Editing an antibody Fv against a DUF1450 domain-containing protein

A lysine on a target helix, one turn from an arginine on one side and a glutamate on the other, marked the center of this binding site. The target was a DUF1450 domain-containing protein from Chloroflexota, possibly a single domain of it. All structures and outcomes below came from computational prediction, and real binding could differ.

Target sequence: MPKNSHKVKLALKYCGSCNPHVDLTRIARHLTKVAEARGDFQLVPLPEDGIDVVVILCGCPRACGNKAEVRARAGQSLLTAGESVNGRHVPEAHLPSTVEQELIKILDS

Starting Fv: VH: QVQLKQSGPGLVQPSQSLSITCTVSGFPLKDYVIHWVRQSPGKGLEWLGVILLRGKTKYNTPFTSRLSINKDNSKSQVFFKMNSLQSNDTAIYYCARQTVSRALYDFYWGQGTLVTVSA VL: DILLTQSPVILSVSPGERVSFSCRASQSVYDDLHWYQQRTNGSPRLLIKYASTLMDGIPSRFSGSGSGTDFTLSINSVESEDIADYYCQQDDKYPLTFGAGTKLELK

In silico complex, binder last:
Amino acid sequence: MPKNSHKVKLALKYCGSCNPHVDLTRIARHLTKVAEARGDFQLVPLPEDGIDVVVILCGCPRACGNKAEVRARAGQSLLTAGESVNGRHVPEAHLPSTVEQELIKILDS
Amino acid sequence: QVQLKQSGPGLVQPSQSLSITCTVSGFPLKDYVIHWVRQSPGKGLEWLGVILLRGKTKYNTPFTSRLSINKDNSKSQVFFKMNSLQSNDTAIYYCARQTVSRALYDFYWGQGTLVTVSA
Amino acid sequence: DILLTQSPVILSVSPGERVSFSCRASQSVYDDLHWYQQRTNGSPRLLIKYASTLMDGIPSRFSGSGSGTDFTLSINSVESEDIADYYCQQDDKYPLTFGAGTKLELK
């Protein structure tokens, strides 16, 4: 592959000290596995330049980490807040797969 | 129908190399993860390594110096090679397909290849 | 490496009885724990993914529970076709590891 294709940069932003209703580590761990298996995107720390997508991980519906300054760090954002993804109710067991599905839609767009 | 058909030798002399070809059908190889696992009476089920969608490999630590996994997506084939076999490498060797999607997760096994390393 | 310890080694039960298989991980694997059935001369078959999700085509008498380090596979009414070895497997971290298995037999 002679082209130096830039991998899509994905960052995670955890909400602060909310009392979580869901286990956010399941989502983060699953996204890490998907990134490794696919190879077309990579997880990077939030201070990094050129972030394409930020996934905002909030353990409660208050979504304290969904701030304009966080969303401005990336070209697109995806919000999980308690049992919801972008405002749509998602049972906790389905959060990792739903976040994955929404991310893939962004990557394929 | 999803199939993983394994070919390769059944009897191997000590210190020789083992080569197994896993030919897949019913799915595009480029979109799936392929693992190699062996099963023996002494160690049970033992993960050997994996080849990921874009060709990156990971090997279980004891095998890193003698195991090579490659694939050809256009031929729907995965190639397993292990060097320097000893008698304790006698086992059934499997290739297995893993889906990446969590919702559609599956881990589907080939028929296995019995490999006997004679003294 | 994450060690998976299955117990007991052998389960001997009468048809129609409920049976439970135990799998204990040496550290948390969250819900990244899967259960397989292997019949004599067969390849392993995935029964339950992610601790508790039953695979399509697996009879509803099978169920799984647990998270973290302690996991259970159950058959609520054993049938003769269930005679097999049962394995747990984790994929939280490389290397993937398997338990040593539990053999199910009928009295």

Heavy- and light-chain residues carry the prefixes H: and L:, and target residues have none. Numbering is sequential along each chain and follows no antibody scheme. Each round edited the baseline, the best design up to that point.

At the start, the lysine, K33, formed salt bridges with L:D32 and L:D91. R29 paired with L:D32 and L:D92, and R26 with L:D31. CDR-H2 covered the end of the helix and the following loop, from E36 to G39, with H:K58 pairing with E36. CDR-H3 touched V34, A37, H30 and a second helix around S97.

Round 1 combined H:K56E and L:K93S and scored about level with the baseline. Neither position, in CDR-H2 and CDR-L3 respectively, kept steady contact with the target before or after, which probably explained the indifference to charge. The edits were not kept.

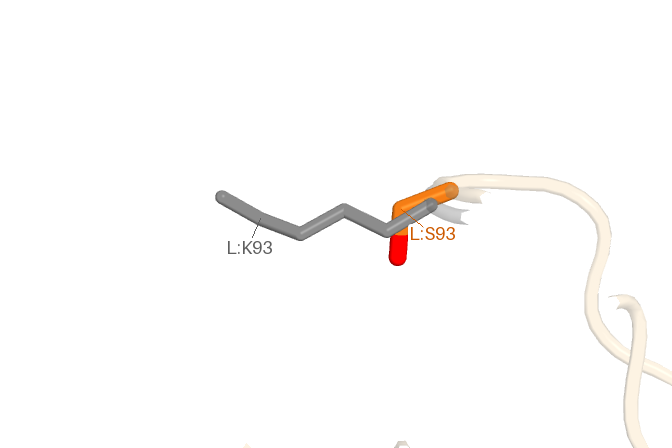
L:K93S, with no target residue near enough to draw; close-ups show old side chains in gray, new ones in orange and target residues in blue. Throughout, dashed lines are the polar contacts of just the one model drawn; the text follows the consensus of the predictions, so the two can differ.

Round 2 introduced H:V100H and L:Y30Q, which were computed to be strongly unfavorable. H:V100 had rested against V34 and A37, and L:Y30 against R29, but the variant could not be placed reliably. A larger, polar histidine may have fitted that small hydrophobic patch badly, although losing the tyrosine ring could also have mattered.

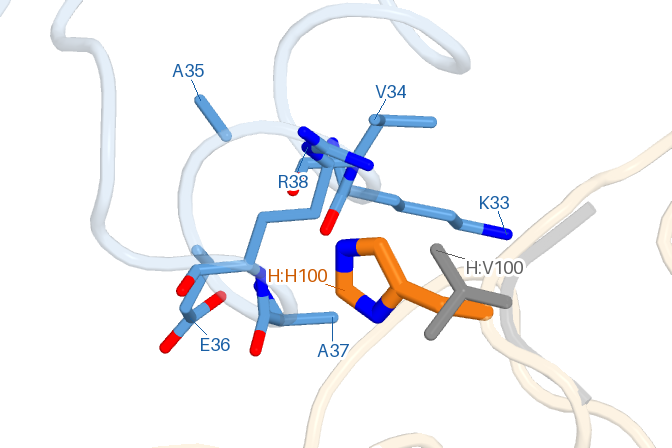
H:V100H laid onto the baseline pose, beside K33 through R38.

In round 3, H:L53I, H:R54Y and H:S101T gave a far poorer predicted binder. H:L53 had formed a backbone-to-backbone hydrogen bond with A37, H:R54 had lain against R38 and G39, and H:S101 had only grazed E100. No dependable complex emerged, and the three effects could not be separated.

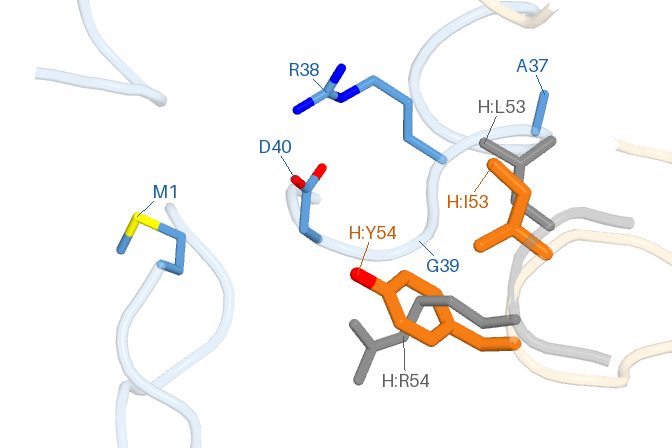
H:R54Y and H:L53I near A37, R38, G39 and D40.

Round 4, with H:V33L, H:L53R and L:D32L, scored below the baseline. The larger H:L33 in CDR-H1 packed against A37, while H:R53 gave up the A37 hydrogen bond for one to the R38 backbone. L:L32 lost the salt bridges to R29 and K33, and H:V100 traded V34 for R38. The lost charge pairs plausibly outweighed the gains, which included a hydrogen bond from H:S101 to E100.

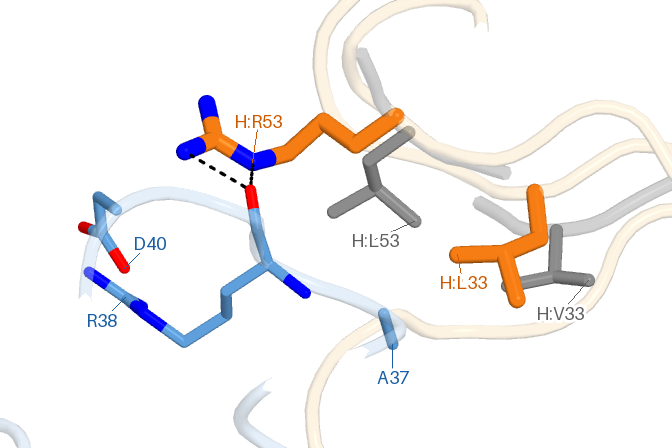
H:L53R and H:V33L near A37, R38 and D40.

The round 5 edits, H:L52H, H:S101N and L:D31E, were computed to be roughly neutral and were not kept. H:H52 reached A37 as well as E36, although H:K58 stopped packing against E36. H:N101 remained peripheral. L:E31 preserved the salt bridge to R26, suggesting that either acid could serve there.

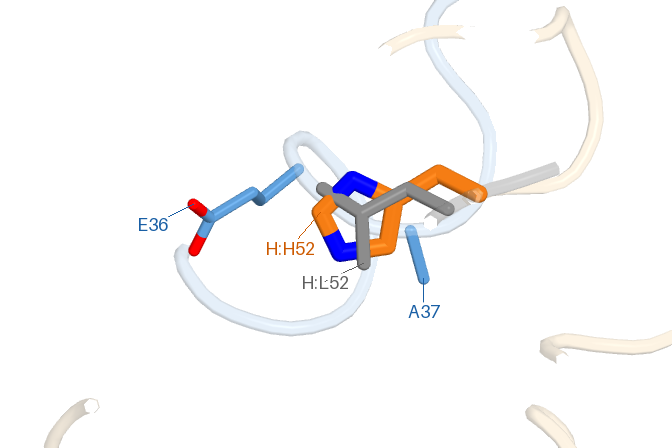
H:L52H beside E36 and A37.

Round 6 brought together H:L52R, L:Y30M and L:D91R and was far inferior by the score. The model found no convincing arrangement for the complex. L:D91 had held K33 through a salt bridge and a backbone hydrogen bond, so an arginine there probably introduced repulsion. The other edits also altered packing against E36 and R29.

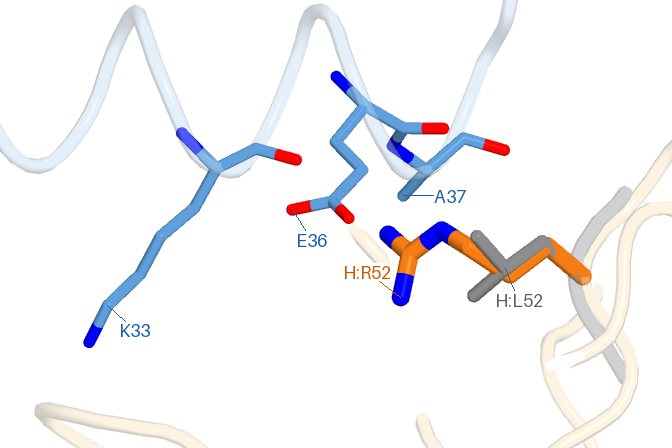
H:L52R laid onto the baseline pose, near K33, E36 and A37.

H:L53R and L:D92N, in round 7, scored far below the baseline, and the binding mode became uncertain. Asparagine kept the shape of L:D92 but lacked the charge that paired with R29. Because H:L53R had allowed a defined complex in round 4, the lost salt bridge was the likelier cause, though the accompanying edits differed.

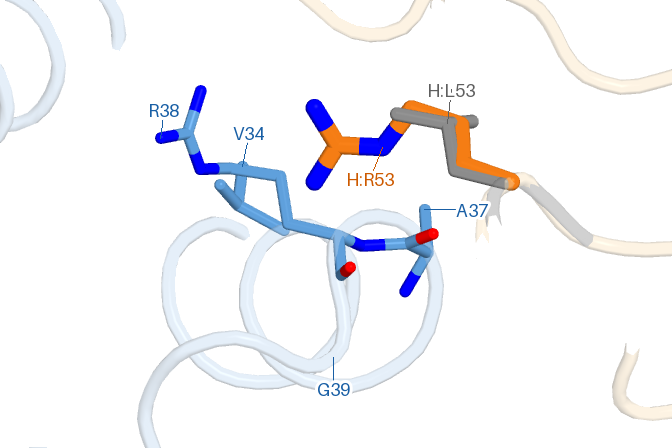
H:L53R laid onto the baseline pose, near V34, A37, R38 and G39.

Round 8 altered CDR-H3 with H:S101R, H:R102F and H:Y105S, producing a much poorer predicted binder. H:R102 had stretched across H30, P96 and S97, with a backbone hydrogen bond to E100, whereas the other two positions had made little or no contact. A rigid phenyl ring may have been unable to follow that path, but no reliable structure was obtained to show it.

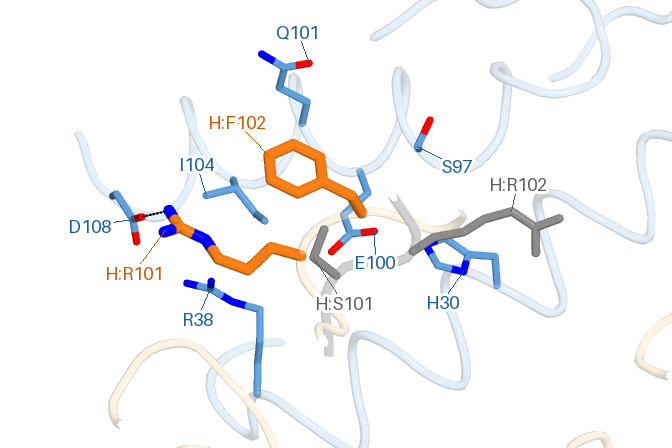
H:R102F and H:S101R near H30, R38, S97, E100, Q101 and I104.

For round 9, H:L52V and H:R54D were computed to be highly unfavorable, leaving the Fv without a settled position. Both shortened CDR-H2 side chains. Valine may have fallen short of E36, while aspartate removed the long chain that had lain along R38 and G39 and put a negative charge near D40.

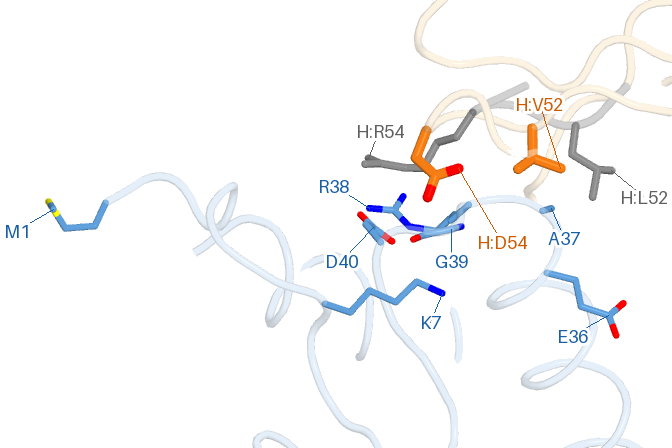
H:R54D and H:L52V near E36 through D40.

Round 10 paired H:L53P with H:V100S and was greatly inferior by the score. Both original residues had contacted A37, and the variant gave no trustworthy complex. Proline lacks an amide hydrogen and restricts the backbone, so it may have disturbed the hydrogen bond to A37. Serine offered little nonpolar surface to V34 and A37.

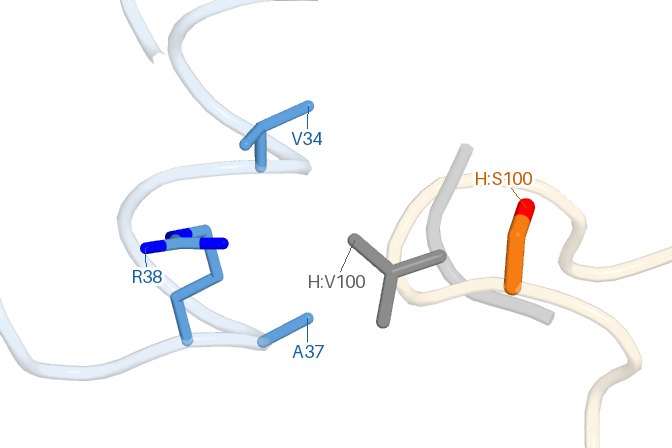
H:V100S laid onto the baseline pose, facing V34, A37 and R38.

In round 11, H:R54T and L:D92Q scored far below the baseline. The first shortened the side chain against R38 and G39, and the second removed a charged partner of R29. Either might have accounted for the poorly defined complex.

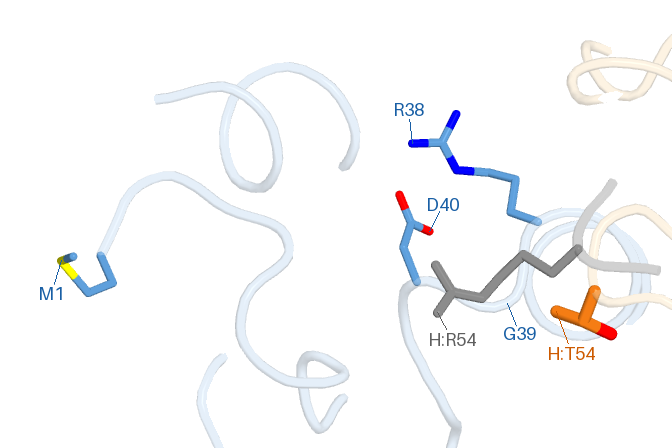
H:R54T near R38, G39 and D40.

Round 12 tested H:L53Q, H:A103T and L:D92E, which made a far poorer predicted binder with no assured placement. Glutamine put a polar group where leucine had packed against A37 and R38, and threonine added bulk where alanine had brushed S97 and Q101. L:E92 kept the charge that had paired with R29, so that alone was not enough in this combination.

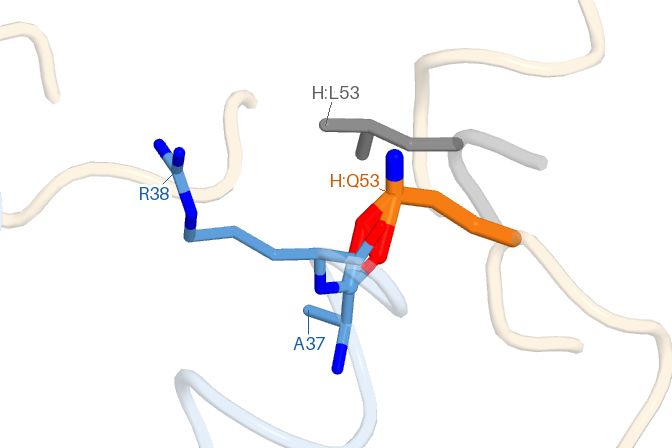
H:L53Q beside A37 and R38.

The round 13 set, H:L52I, H:L53F and L:D31Q, was computed to be very unfavorable. It reshaped two leucines lying against E36, A37 and R38 and removed the acid opposite R26. Altered packing and lost charge were both plausible causes, but the predicted complex was too uncertain to distinguish them.

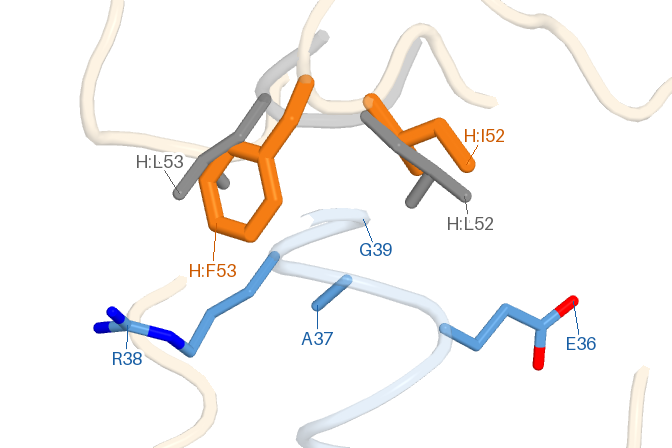
H:L53F and H:L52I laid onto the baseline pose, near E36 through G39.

Round 14, with H:L53P and H:A103S, was much inferior by the score and yielded no credible binding mode. The serine was a small change at a marginal contact, which pointed to the proline. As in round 10, it may have distorted the backbone that met A37.

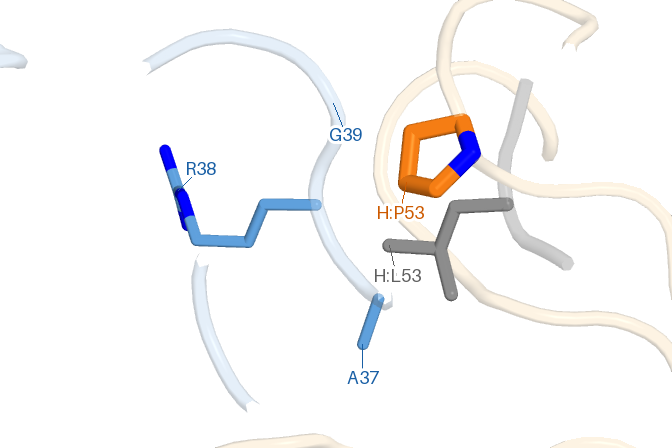
H:L53P near A37, R38 and G39.

Round 15 combined H:L52Y, H:K56E and L:Y94N and scored above the baseline. Leucine had only packed against E36, whereas H:Y52 also hydrogen-bonded to it and reached A37. H:E56 made no steady contact, and position L:94 still only skimmed E36. The packing of H:K58 on E36 and of H:V100 on V34 was lost. The tyrosine, offering a broad ring and a hydroxyl, was the likeliest contributor, though it was not tested alone. All three edits entered the baseline.

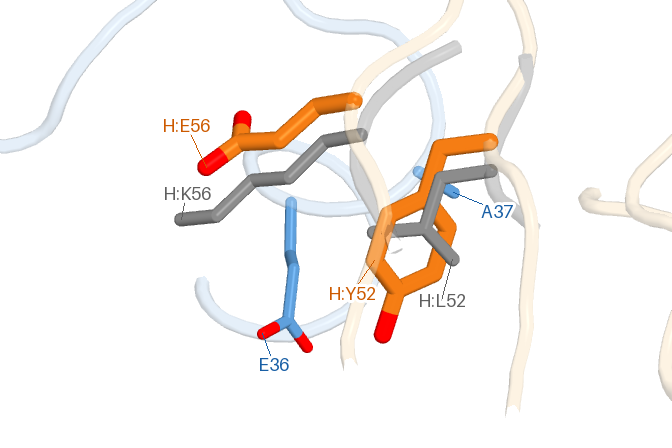
H:L52Y and H:K56E, with E36 and A37.

In round 16, H:L53I and L:P95L gave a better predicted binder, and both were carried forward. H:I53 kept the A37 backbone hydrogen bond and the packing against R38, though not that against A37. L:L95 made no steady contact, but its neighbor L:N94 gained a hydrogen bond to the K33 backbone, perhaps because removing proline freed CDR-L3. H:V100 regained V34, while L:K93 came near the like-charged R29. H:L53I had also appeared in round 3, so that loss probably reflected its companion edits or the earlier baseline.

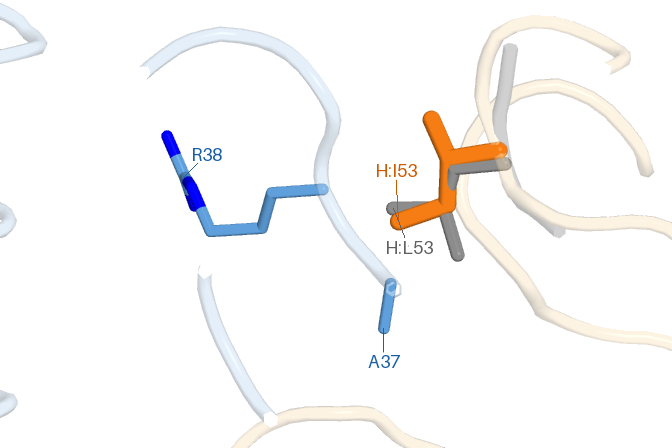
H:L53I beside A37 and R38.

Round 17 introduced H:R102Y and L:D31N, which were computed to be unfavorable. The Fv shifted, and H:Y102 left H30, P96 and S97 for V34, A37, R38, E100 and I104, keeping the backbone hydrogen bond to E100. H:V100 lost V34 and A37, while H:A103 gained H30 and K33. L:N31 had no salt bridge to R26. Removing the arginine's like-charge approach to R26 apparently did not offset these losses.

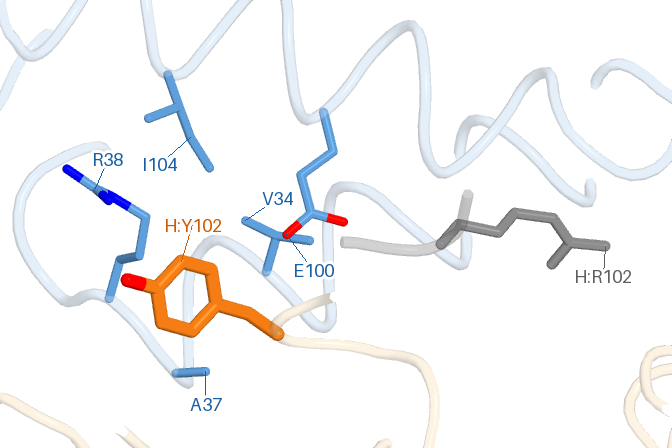
H:R102Y near V34, A37, R38, E100 and I104, with the baseline binder laid onto the new pose.

H:R54S and H:R102G, in round 18, scored far below the baseline. H:R54 had by then lain against G39 and D40, and H:R102 against H30, P96 and S97. Removing both long side chains probably stripped away too much contact surface, and no well-defined complex remained.

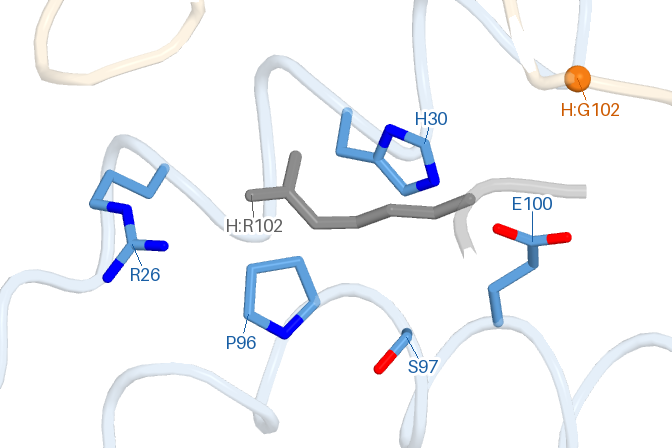
H:R102G laid onto the baseline pose, near R26, H30, P96, S97 and E100.

The best design was that of round 16, carrying H:L52Y, H:L53I, H:K56E, L:Y94N and L:P95L. It was a far better predicted binder than the starting Fv, with a confidently modelled interface. In its final model, H:Y52 packed against E36 and A37, and the hydrogen bond to E36 came from L:N94 instead.

Final Fv: VH: QVQLKQSGPGLVQPSQSLSITCTVSGFPLKDYVIHWVRQSPGKGLEWLGVIYIRGETKYNTPFTSRLSINKDNSKSQVFFKMNSLQSNDTAIYYCARQTVSRALYDFYWGQGTLVTVSA VL: DILLTQSPVILSVSPGERVSFSCRASQSVYDDLHWYQQRTNGSPRLLIKYASTLMDGIPSRFSGSGSGTDFTLSINSVESEDIADYYCQQDDKNLLTFGAGTKLELK

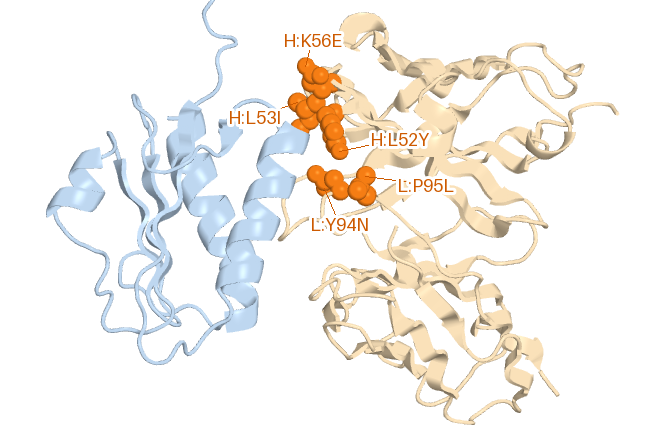
The final complex, with the target in pale blue, the binder in pale orange and side chains that differ from the start as orange spheres.

Overall, the predictions favored light-chain acids along the basic face of the helix: aspartate or glutamate at L:31 for R26, aspartates at L:32 and L:91 for K33, and aspartate at L:92 for R29, with L:Y30 packing alongside. At the helix end, they favored tyrosine at H:52, a branched aliphatic residue at H:53 with its backbone bonded to A37, and H:K58 opposite E36. Asparagine at L:94, followed by leucine, suited K33 and E36. A compact hydrophobic residue at H:100 fitted V34 and A37, and long arginines at H:54 and H:102 covered the G39 loop and the surface around H30 and S97.

The predictions disfavored neutralizing or reversing those acids, proline at H:53, polar residues at H:100 and replacing either arginine. Because every round combined edits, each of these preferences remained an inference.